# Substitutions in an antibody Fv designed against ribosomal protein L30

The surface covered by the binder comprised a highly charged helix, the loop following it and a few neighbouring residues of 50S ribosomal protein L30 from a Candidatus Woesearchaeota archaeon. All structures and binding effects were computed, and none was measured.

Target sequence: MSKIIIVQIRGVIGVPKKIKDSLKHLKLGRVNACRVIDDSPAIQGVLDKVKHLITWGVGDDDTLKLLKERGEGPVFALHPPLKGYGRKGVKVPFAKGGAYGDRKDKINDLIKRML

Starting Fv: VH: EVQLQQSGAELVKPGASVKLSCTASGFPKPSNAMHWVKQRPEQGLEWIGRIYLRSGSTKYDPKFQGKATITADTSSNTAYLQLSSLTSEDTAVYYCARGYDMEYWGQGTTLTVSS VL: DIVLTQSQKFMSTSVGDRVSVTCKASQNIERLLAWYQQKPGQSPKALIYSASTRYSGVPDRFTGSGSGTDFTLTISNVQSEDLAEYFCQQDDGNVFTFGGGTKLEIK

The predicted pose of the binder on its target:
């Protein structure tokens, strides 16, 4: 149905094992790794658990097409984003001018800066 | 200017193998997928398979498993289609196409398998 | 595998007319359908992706519509240079498949 695009924005050094295991279930583990997955209540729960290490949003058709150009997916190794992840850094929520958490349709702009 | 240049026409005997080539130039950075498509006279288009040039990852239509082998040389931006154990059923025009959605097409290579 | 059926093999029309080419998928492919034009003696040319999005340079008289299983390519104000075969193609699966094609003749 709807596709969620997830990007890991912080590394796992010093992160509790439980959180690392949740990232592995998303098939993430490295900064700038990207995963496309179907939206569901279960996935939203996992996103919330690891929200401080990732950013995500609903992918539009154009962005999903551009990701398919890079490889088969559903996991992609992207370049670091032009102009970074957010003005206030990766430890501040996107809603407050930083980077982590739900960025809704703004995920598509981020992906295009990472291609 | 984007361009796909395919190798020239081939006349080969049954039982032989042939290797067709397709060289890309002028493509934007995210474009990575290359496809091969077969078209016989009075018949439609048949997708053979694709390769992602950077990873070498391939996928084939089951009908062409064992018949076709797709490879690439990223240093020359060239994809190859090798067809083995040729029969008259392999007589066709073969196209390469670039982009996940096959946006750009080469000029085609005519293969004639004749005793 | 997903089968695409273009039920009309041949269609005839006149310059200035509106014509619709149909494509039916054997299962729901959402909006993951493309249209191609192949003029006599030429390679296919991409017209539309994601069911309704025109590639750059494609005239706006070419319109794609549909989702799920039923898709249509509409050509309004048909021109003589639109003489071609039109193919649909899906990319929502392990393999890509093409429709059988529809040859458009201009009277």
């Amino acid at each position: 149905m709807s596709k969620i695009i997830i990007v890991q924005i912080r590394g796992v050094i010093g992160v509790p094992k439980k959180i690392k295991d949740s990232l592995k279930h998303l098939k993430l583990g490295r900064v700038n790794a990207c995963r496309v997955i179907d939206d569901s209540p279960a996935i939203q729960g996992v996103l919330d658990k690891v929200k401080h290490l990732i950013t995500w949003g609903v992918g539009d058709d154009d962005t999903l097409k551009l990701l398919k150009e890079r490889g088969e997916g559903p996991v992609f190794a992207l370049h670091p984003p032009l102009k970074g992840y957010g003005r206030k850094g990766v430890k501040v929520p996107f809603a407050k001018g930083g980077a982590y958490g739900d960025r809704k349709d703004k995920i598509n702009d981020l992906i295009k800066r990472m291609l | 200017e984007v361009q796909l240049q395919q190798s020239g026409a081939e006349l080969v005997k049954p039982g032989a193998s042939v290797k067709l080539s397709c060289t890309a130039s002028g493509f934007p950075k995210p474009s990575n997928a290359m496809h091969w498509v077969k078209q016989r006279p009075e018949q439609g288009l048949e997708w053979i398979g694709r390769i992602y040039l950077r990873s070498g990852s391939t996928k084939y239509d089951p009908k062409f498993q064992g018949k076709a082998t797709i490879t690439a040389d990223t240093s020359s931006n060239t994809a190859y289609l090798q067809l083995s154990s040729l029969t008259s059923e392999d007589t066709a025009v073969y196209y390469c196409a670039r982009g996940y959605d096959m946006e750009y097409w080469g000029q085609g290579t005519t293969l004639t398998v004749s005793s | 595998d997903i089968v695409l059926t273009q039920s009309q093999k041949f269609m005839s029309t006149s310059v200035g007319d509106r014509v619709s080419v149909t494509c039916k998928a054997s299962q729901n492919i959402e909006r993951l359908l493309a249209w191609y034009q192949q003029k006599p003696g030429q390679s296919p040319k991409a017209l539309i992706y994601s069911a309704s999005t025109r590639y750059s340079g494609v005239p706006d008289r070419f319109t794609g519509s549909g989702s799920g299983t039923d898709f249509t390519l509409t050509i309004s104000n048909v021109q003589s240079e639109d003489l071609a075969e039109y193919f649909c193609q899906q990319d929502d699966g392990n393999v890509f498949t093409f429709g059988g094609g529809t040859k458009l003749e201009i009277k």

Residues were numbered sequentially along each chain, without an antibody numbering scheme. Each candidate was made from, and compared with, the best design so far.

## Heavy-chain S31I

Ser31 in CDR-H1 had no assignable contacts, because the starting Fv could not be placed reliably on the target. What S31I did was boost predicted binding, and it was kept. Ile31 made no stable target contact, so the interface did not explain the gain; an effect on loop shape was possible.

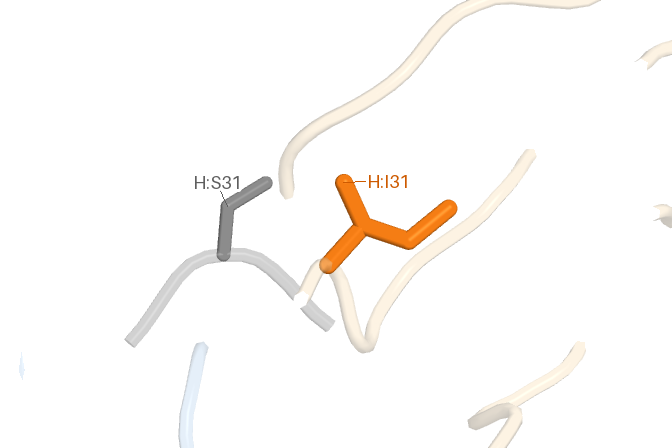
Heavy-chain S31I is shown with the old side chain gray and the new one orange, with no target residue (blue in other close-ups) near enough to draw. In every panel, a dashed line is a polar contact in that particular model; only those that persist from model to model count as bonds in the text.

## Heavy-chain Y52D + light-chain Y49V

Tyr52 in CDR-H2 hydrogen-bonded to the backbone of target Lys68 and lay against Gly71 and Glu72. Framework Tyr49 hydrogen-bonded to target Asp62 and rested on Lys65. With both replaced, the binder was predicted to bind far less avidly, and the candidate was dropped. No reliable pose emerged, plausibly because two packing rings were gone and a carboxylate now faced target Glu72.

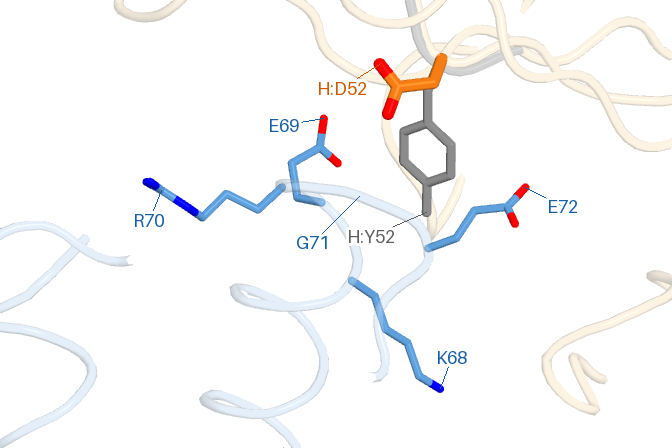
Heavy-chain Y52D is shown beside target Lys68, Gly71 and Glu72.

## Heavy-chain A33G + S57L + light-chain D91Y

The backbone of Ala33 (CDR-H1) hydrogen-bonded to target Glu69, Ser57 (CDR-H2) hydrogen-bonded to Glu72, and Asp91 (CDR-L3) grazed Lys68. The modelled complex seemed far more loosely bound, and the set was rejected. Its arrangement was uncertain. Glycine may have loosened the loop, or the larger side chains may have crowded the interface.

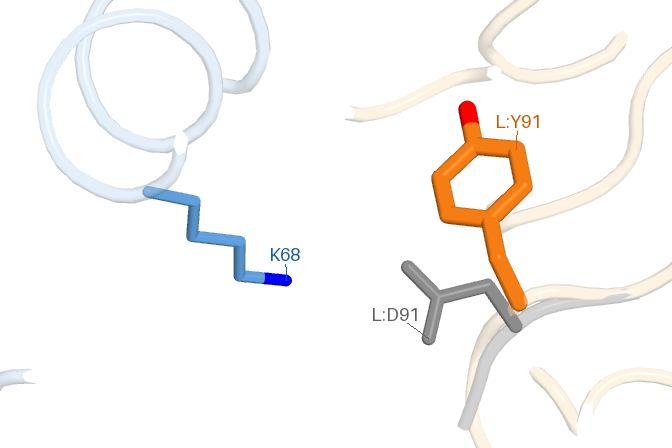
Light-chain D91Y is shown beside target Lys68.

## Heavy-chain S57G + light-chain Y49N

Ser57 and Tyr49 formed hydrogen bonds to target Glu72 and Asp62, respectively. With these substitutions included, the binder fell far short of the best design so far in predicted binding and was set aside. It could not be placed reliably. Asparagine could still hydrogen-bond but probably could not cover target Lys65 as the ring had.

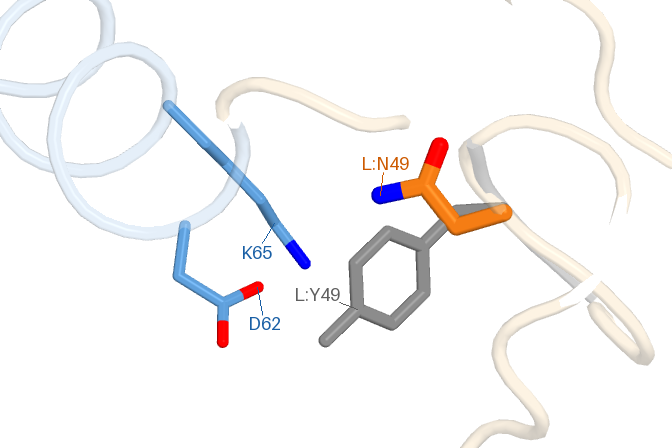
Light-chain Y49N is shown beside target Asp62 and Lys65.

## Heavy-chain Y52V + light-chain Y55R

Tyr52 lay over target Gly71 and Glu72, while Tyr55 in CDR-L2 only brushed Lys65. Predicted binding of this mutant was greatly diminished, and it was discarded. No dependable model resulted. Valine may have been too short, and arginine may have repelled the target lysine.

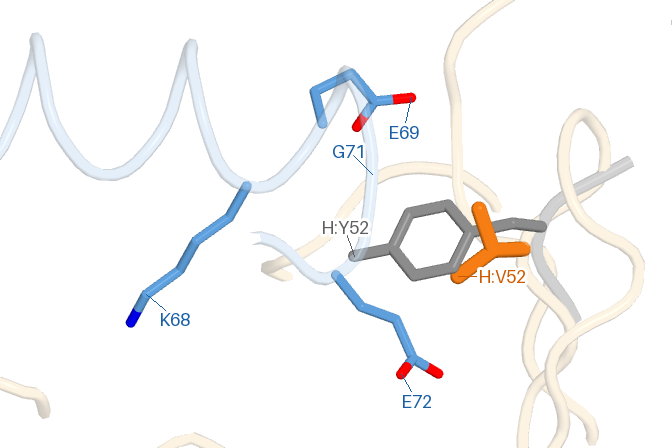
Heavy-chain Y52V is shown beside target Lys68, Gly71 and Glu72.

## Heavy-chain R98S + Y100S

In CDR-H3, Arg98 lightly touched target Glu69, while Tyr100 packed against Lys68 and bonded to Glu69 through its backbone. The two serines sharply reduced predicted binding and were not retained. The pose was unresolved, perhaps because both a packing surface and a complementary charge had been removed.

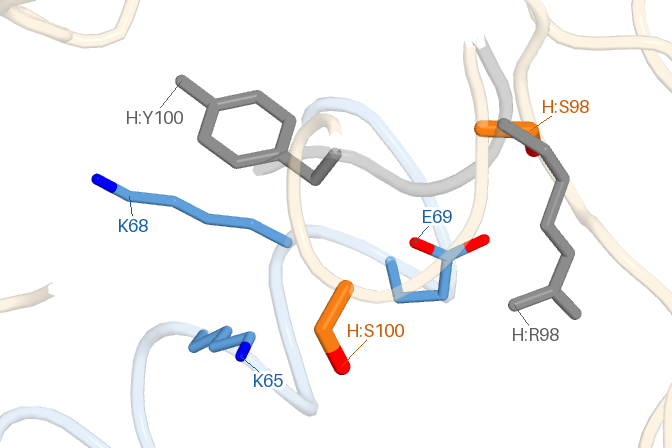
Heavy-chain R98S + Y100S is shown beside target Lys65, Lys68 and Glu69.

## Heavy-chain P30I + Y52F

Pro30 in CDR-H1 had no persistent target contact, whereas Tyr52 hydrogen-bonded to the backbone of target Lys68. With this pair, the binder was expected to bind more avidly, and both substitutions were carried forward.

Ile30 packed against target Glu69, Arg70 and Leu115, and Phe52 against Glu69 and Gly71. Heavy-chain Asn32 also met target Glu69, and light-chain Glu30 formed a salt bridge with target Lys3, albeit near the like-charged Asp38. Together, these gains apparently outweighed the lost hydrogen bonds of heavy-chain Tyr52 and Ser57.

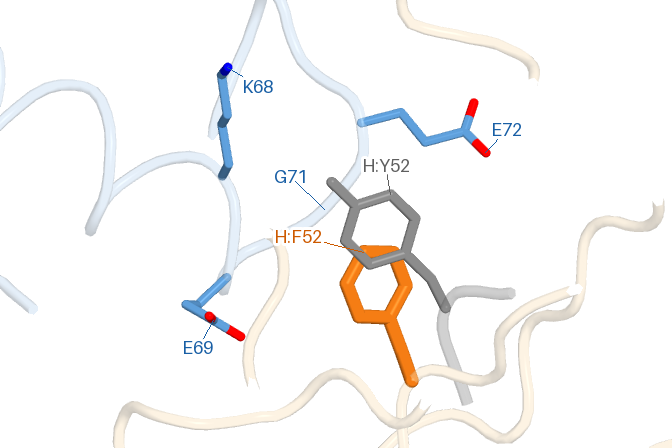
Heavy-chain Y52F is shown beside target Lys68, Glu69, Gly71 and Glu72.

## Heavy-chain I30K + F52T

Ile30 touched target Glu69, Arg70 and Leu115, and Phe52 covered Glu69 and Gly71. The computed complex appeared much looser, and the candidate was dropped. No credible pose was found. Both hydrophobic side chains had become polar, and the lysine may have been repelled by target Arg70.

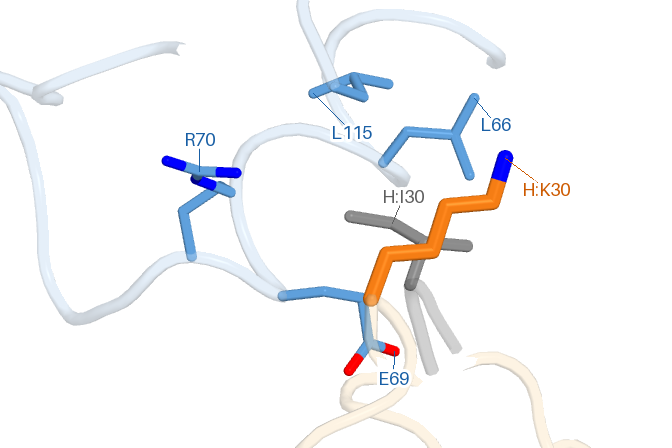
Heavy-chain I30K is shown beside target Leu66, Glu69, Arg70 and Leu115.

## Heavy-chain F52L + Y100D + light-chain L32F

Phe52 and Tyr100 both engaged target Glu69, while Leu32 in CDR-L1 skimmed Lys68. Carrying all three substitutions, the binder was predicted to underperform the best design so far by a wide margin and was rejected. Its placement was uncertain. The loss of two rings and an added negative charge near target Glu69 were possible causes.

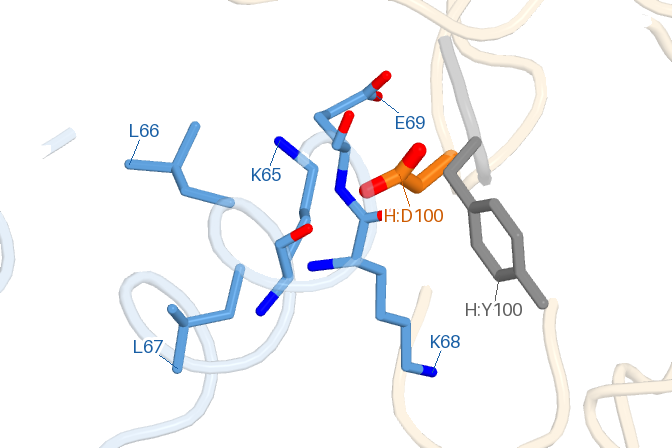
Heavy-chain Y100D is shown beside target Lys65, Lys68 and Glu69.

## Heavy-chain D101L + light-chain Y49F

Asp101 in CDR-H3 rested on target Lys65. Tyr49 by now packed against target Asp61 and Lys65 without its earlier hydrogen bond. Predicted binding of this mutant was enhanced, and it became the best design so far.

Leu101 remained on target Lys65, and Phe49 extended its packing to Asp62. Heavy-chain Tyr100 gained packing on target Glu69, although heavy-chain Glu103 also approached that like charge. Less polar neighbours may have suited the hydrocarbon stem of the target lysine.

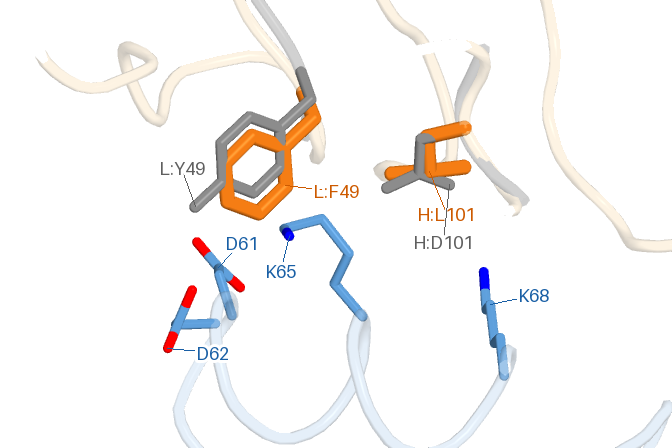
Heavy-chain D101L + light-chain Y49F is shown beside target Asp61, Asp62, Lys65 and Lys68.

## Heavy-chain K29R + light-chain N94H

Neither Lys29 (CDR-H1) nor Asn94 (CDR-L3) contacted the target consistently. The substitutions left predicted binding about as it was and were not adopted. Arg29 lay near the like-charged target Arg70, and His94 made no lasting contact, so neither added an evident attraction.

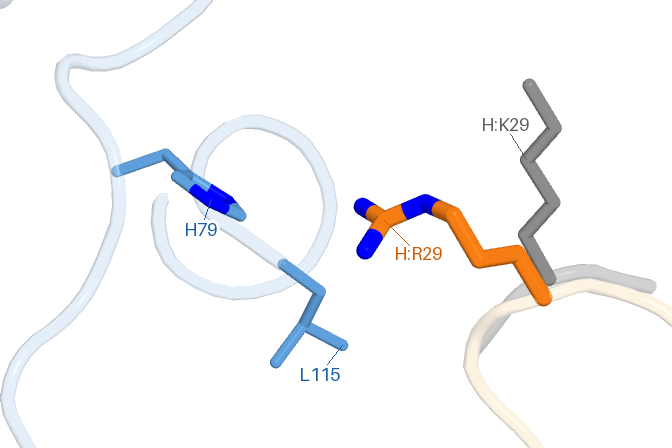
Heavy-chain K29R is shown with target His79 and Leu115.

## Heavy-chain M34D + light-chain N94H

Met34 in CDR-H1, like Asn94, had no stable target contact. This binder was expected to bind far less avidly and was discarded. It had no reliable pose. Since N94H had been tolerated, M34D was the likelier cause: this methionine usually points into the antibody core, where a charge would be disruptive.

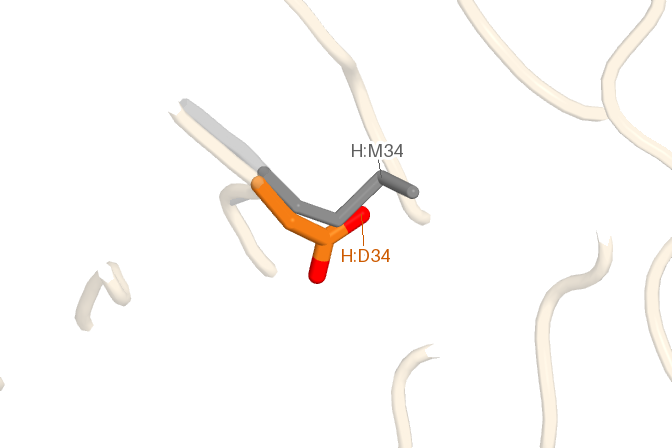
Heavy-chain M34D is shown with no target residue near enough to draw.

## Heavy-chain G99R + Y100R

Gly99 in CDR-H3 grazed target Glu69, and Tyr100 packed against Lys68 and Glu69. The modelled complex seemed much more loosely bound, and the pair was dropped. No consistent placement emerged. Two arginines may have crowded the helix and repelled target Lys65 and Lys68.

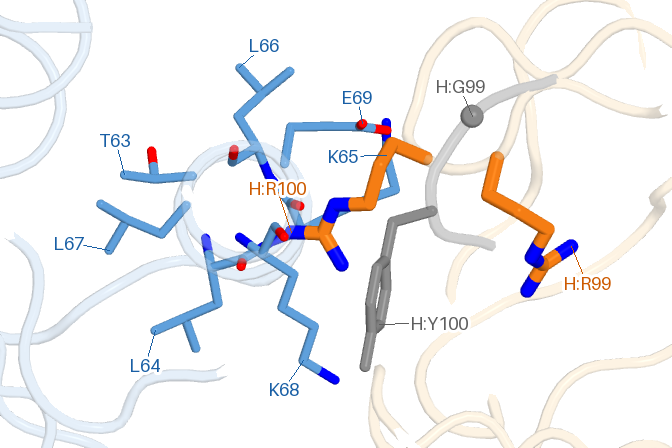
Heavy-chain G99R + Y100R is shown beside target Lys65, Lys68 and Glu69.

## Light-chain S50K + D91Y

Ser50 in CDR-L2 rested on target Asp61, and Asp91 marginally contacted Lys68. With these included, the binder trailed the best design so far badly in predicted binding and was set aside. Lys50 formed a salt bridge with target Asp61, but light-chain Arg31 lost its own, and Tyr91 found no stable partner. This exchange did not explain so large a decline.

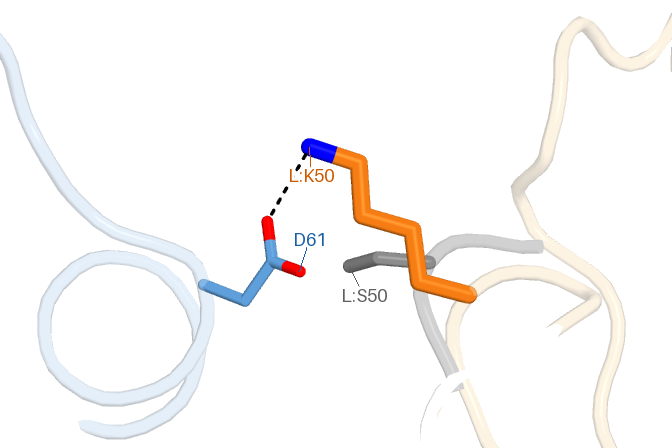
Light-chain S50K is shown beside target Asp61.

## Heavy-chain L101S + light-chain R31L

Leu101 packed against target Lys65, and Arg31 in CDR-L1 formed a salt bridge with Asp61. Predicted binding of this mutant was diminished, and it was rejected. Ser101 still touched target Lys65, but Leu31 lost contact, and heavy-chain Tyr100 and Glu103 drew away from target Glu69. The missing salt bridge was a plausible cause, although serine's smaller surface may have contributed.

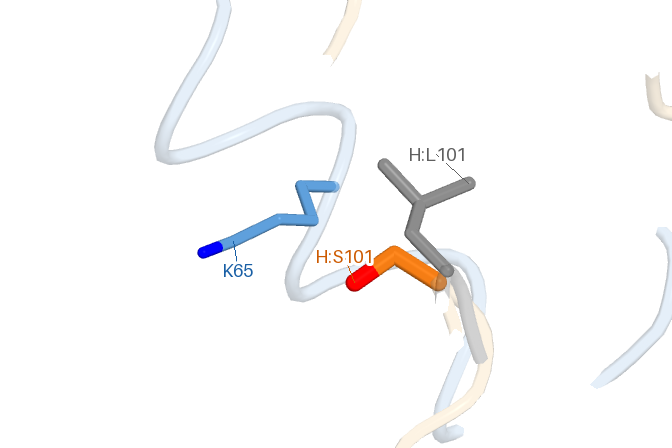
Heavy-chain L101S is shown beside target Lys65.

## Heavy-chain K29R + L101T + light-chain N94H

Leu101 lay on target Lys65, while Lys29 and Asn94 had no persistent contacts. The combination raised predicted binding and was kept.

Thr101 stayed on target Lys65, Arg29 neared Arg70, and His94 remained unengaged. Because K29R + N94H alone had been neutral, L101T probably supplied the gain. Heavy-chain Tyr100 lost packing on target Glu69, and heavy-chain Glu103 left that like charge. Both shifts had also accompanied Ser101, so they did not explain the improvement by themselves.

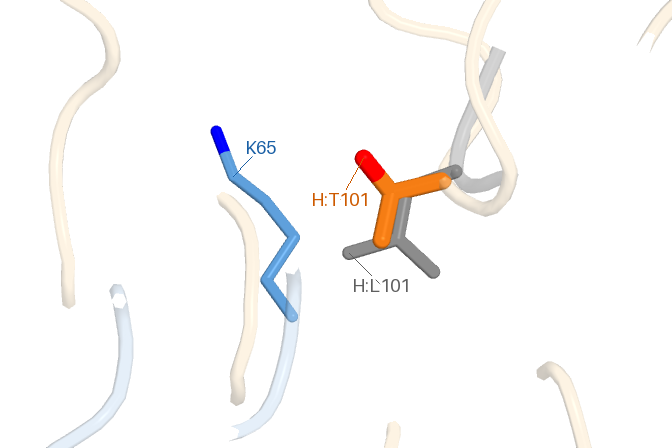
Heavy-chain L101T is shown beside target Lys65.

## Final design and interface preferences

The best design overall carried heavy-chain K29R + P30I + S31I + Y52F + D101T and light-chain Y49F + N94H. It was predicted to bind far better than the starting Fv, with a confidently modelled interface.

Final Fv: VH: EVQLQQSGAELVKPGASVKLSCTASGFPRIINAMHWVKQRPEQGLEWIGRIFLRSGSTKYDPKFQGKATITADTSSNTAYLQLSSLTSEDTAVYYCARGYTMEYWGQGTTLTVSS VL: DIVLTQSQKFMSTSVGDRVSVTCKASQNIERLLAWYQQKPGQSPKALIFSASTRYSGVPDRFTGSGSGTDFTLTISNVQSEDLAEYFCQQDDGHVFTFGGGTKLEIK

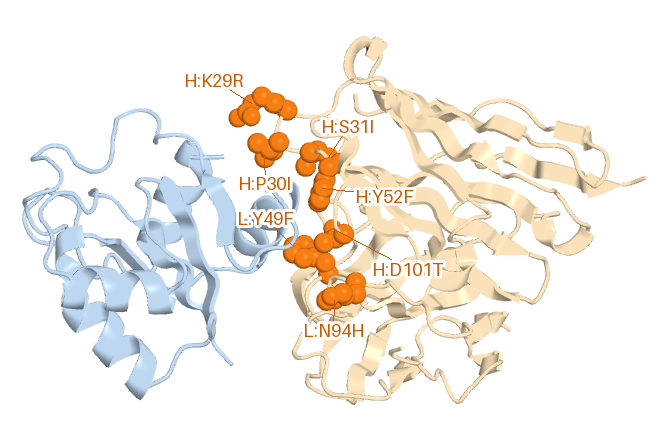
The final complex is shown with the target pale blue, the binder pale orange and side chains differing from the start as orange spheres.

The predictions favored close packing along the target's charged helix and the adjoining loop. Aromatic rings suited heavy-chain 52 (against target Glu69 and Gly71), heavy-chain 100 (Lys68 and Glu72) and light-chain 49 (Asp61, Asp62 and Lys65), with no hydroxyl needed at 52 or 49. Isoleucine suited heavy-chain 30, against target Leu66 and Leu115, and heavy-chain 31, which ultimately touched Glu69. Threonine was preferred at heavy-chain 101, on target Lys65.

Target Glu69 was the polar centre, hydrogen-bonded by the backbones of heavy-chain Asn32, Ala33 and Tyr100. Complementary charges surrounded it: heavy-chain Arg50 and Lys59 paired with target Glu72, heavy-chain Glu103 with Lys65, light-chain Arg31 with Asp61, and light-chain Glu30 with Lys3.

The predictions disfavored replacing the three rings with non-aromatic residues, placing a charge at heavy-chain 30 or 34, and giving up the salt bridge of light-chain Arg31. These changes were tested only in combinations, so their individual costs remained inferences.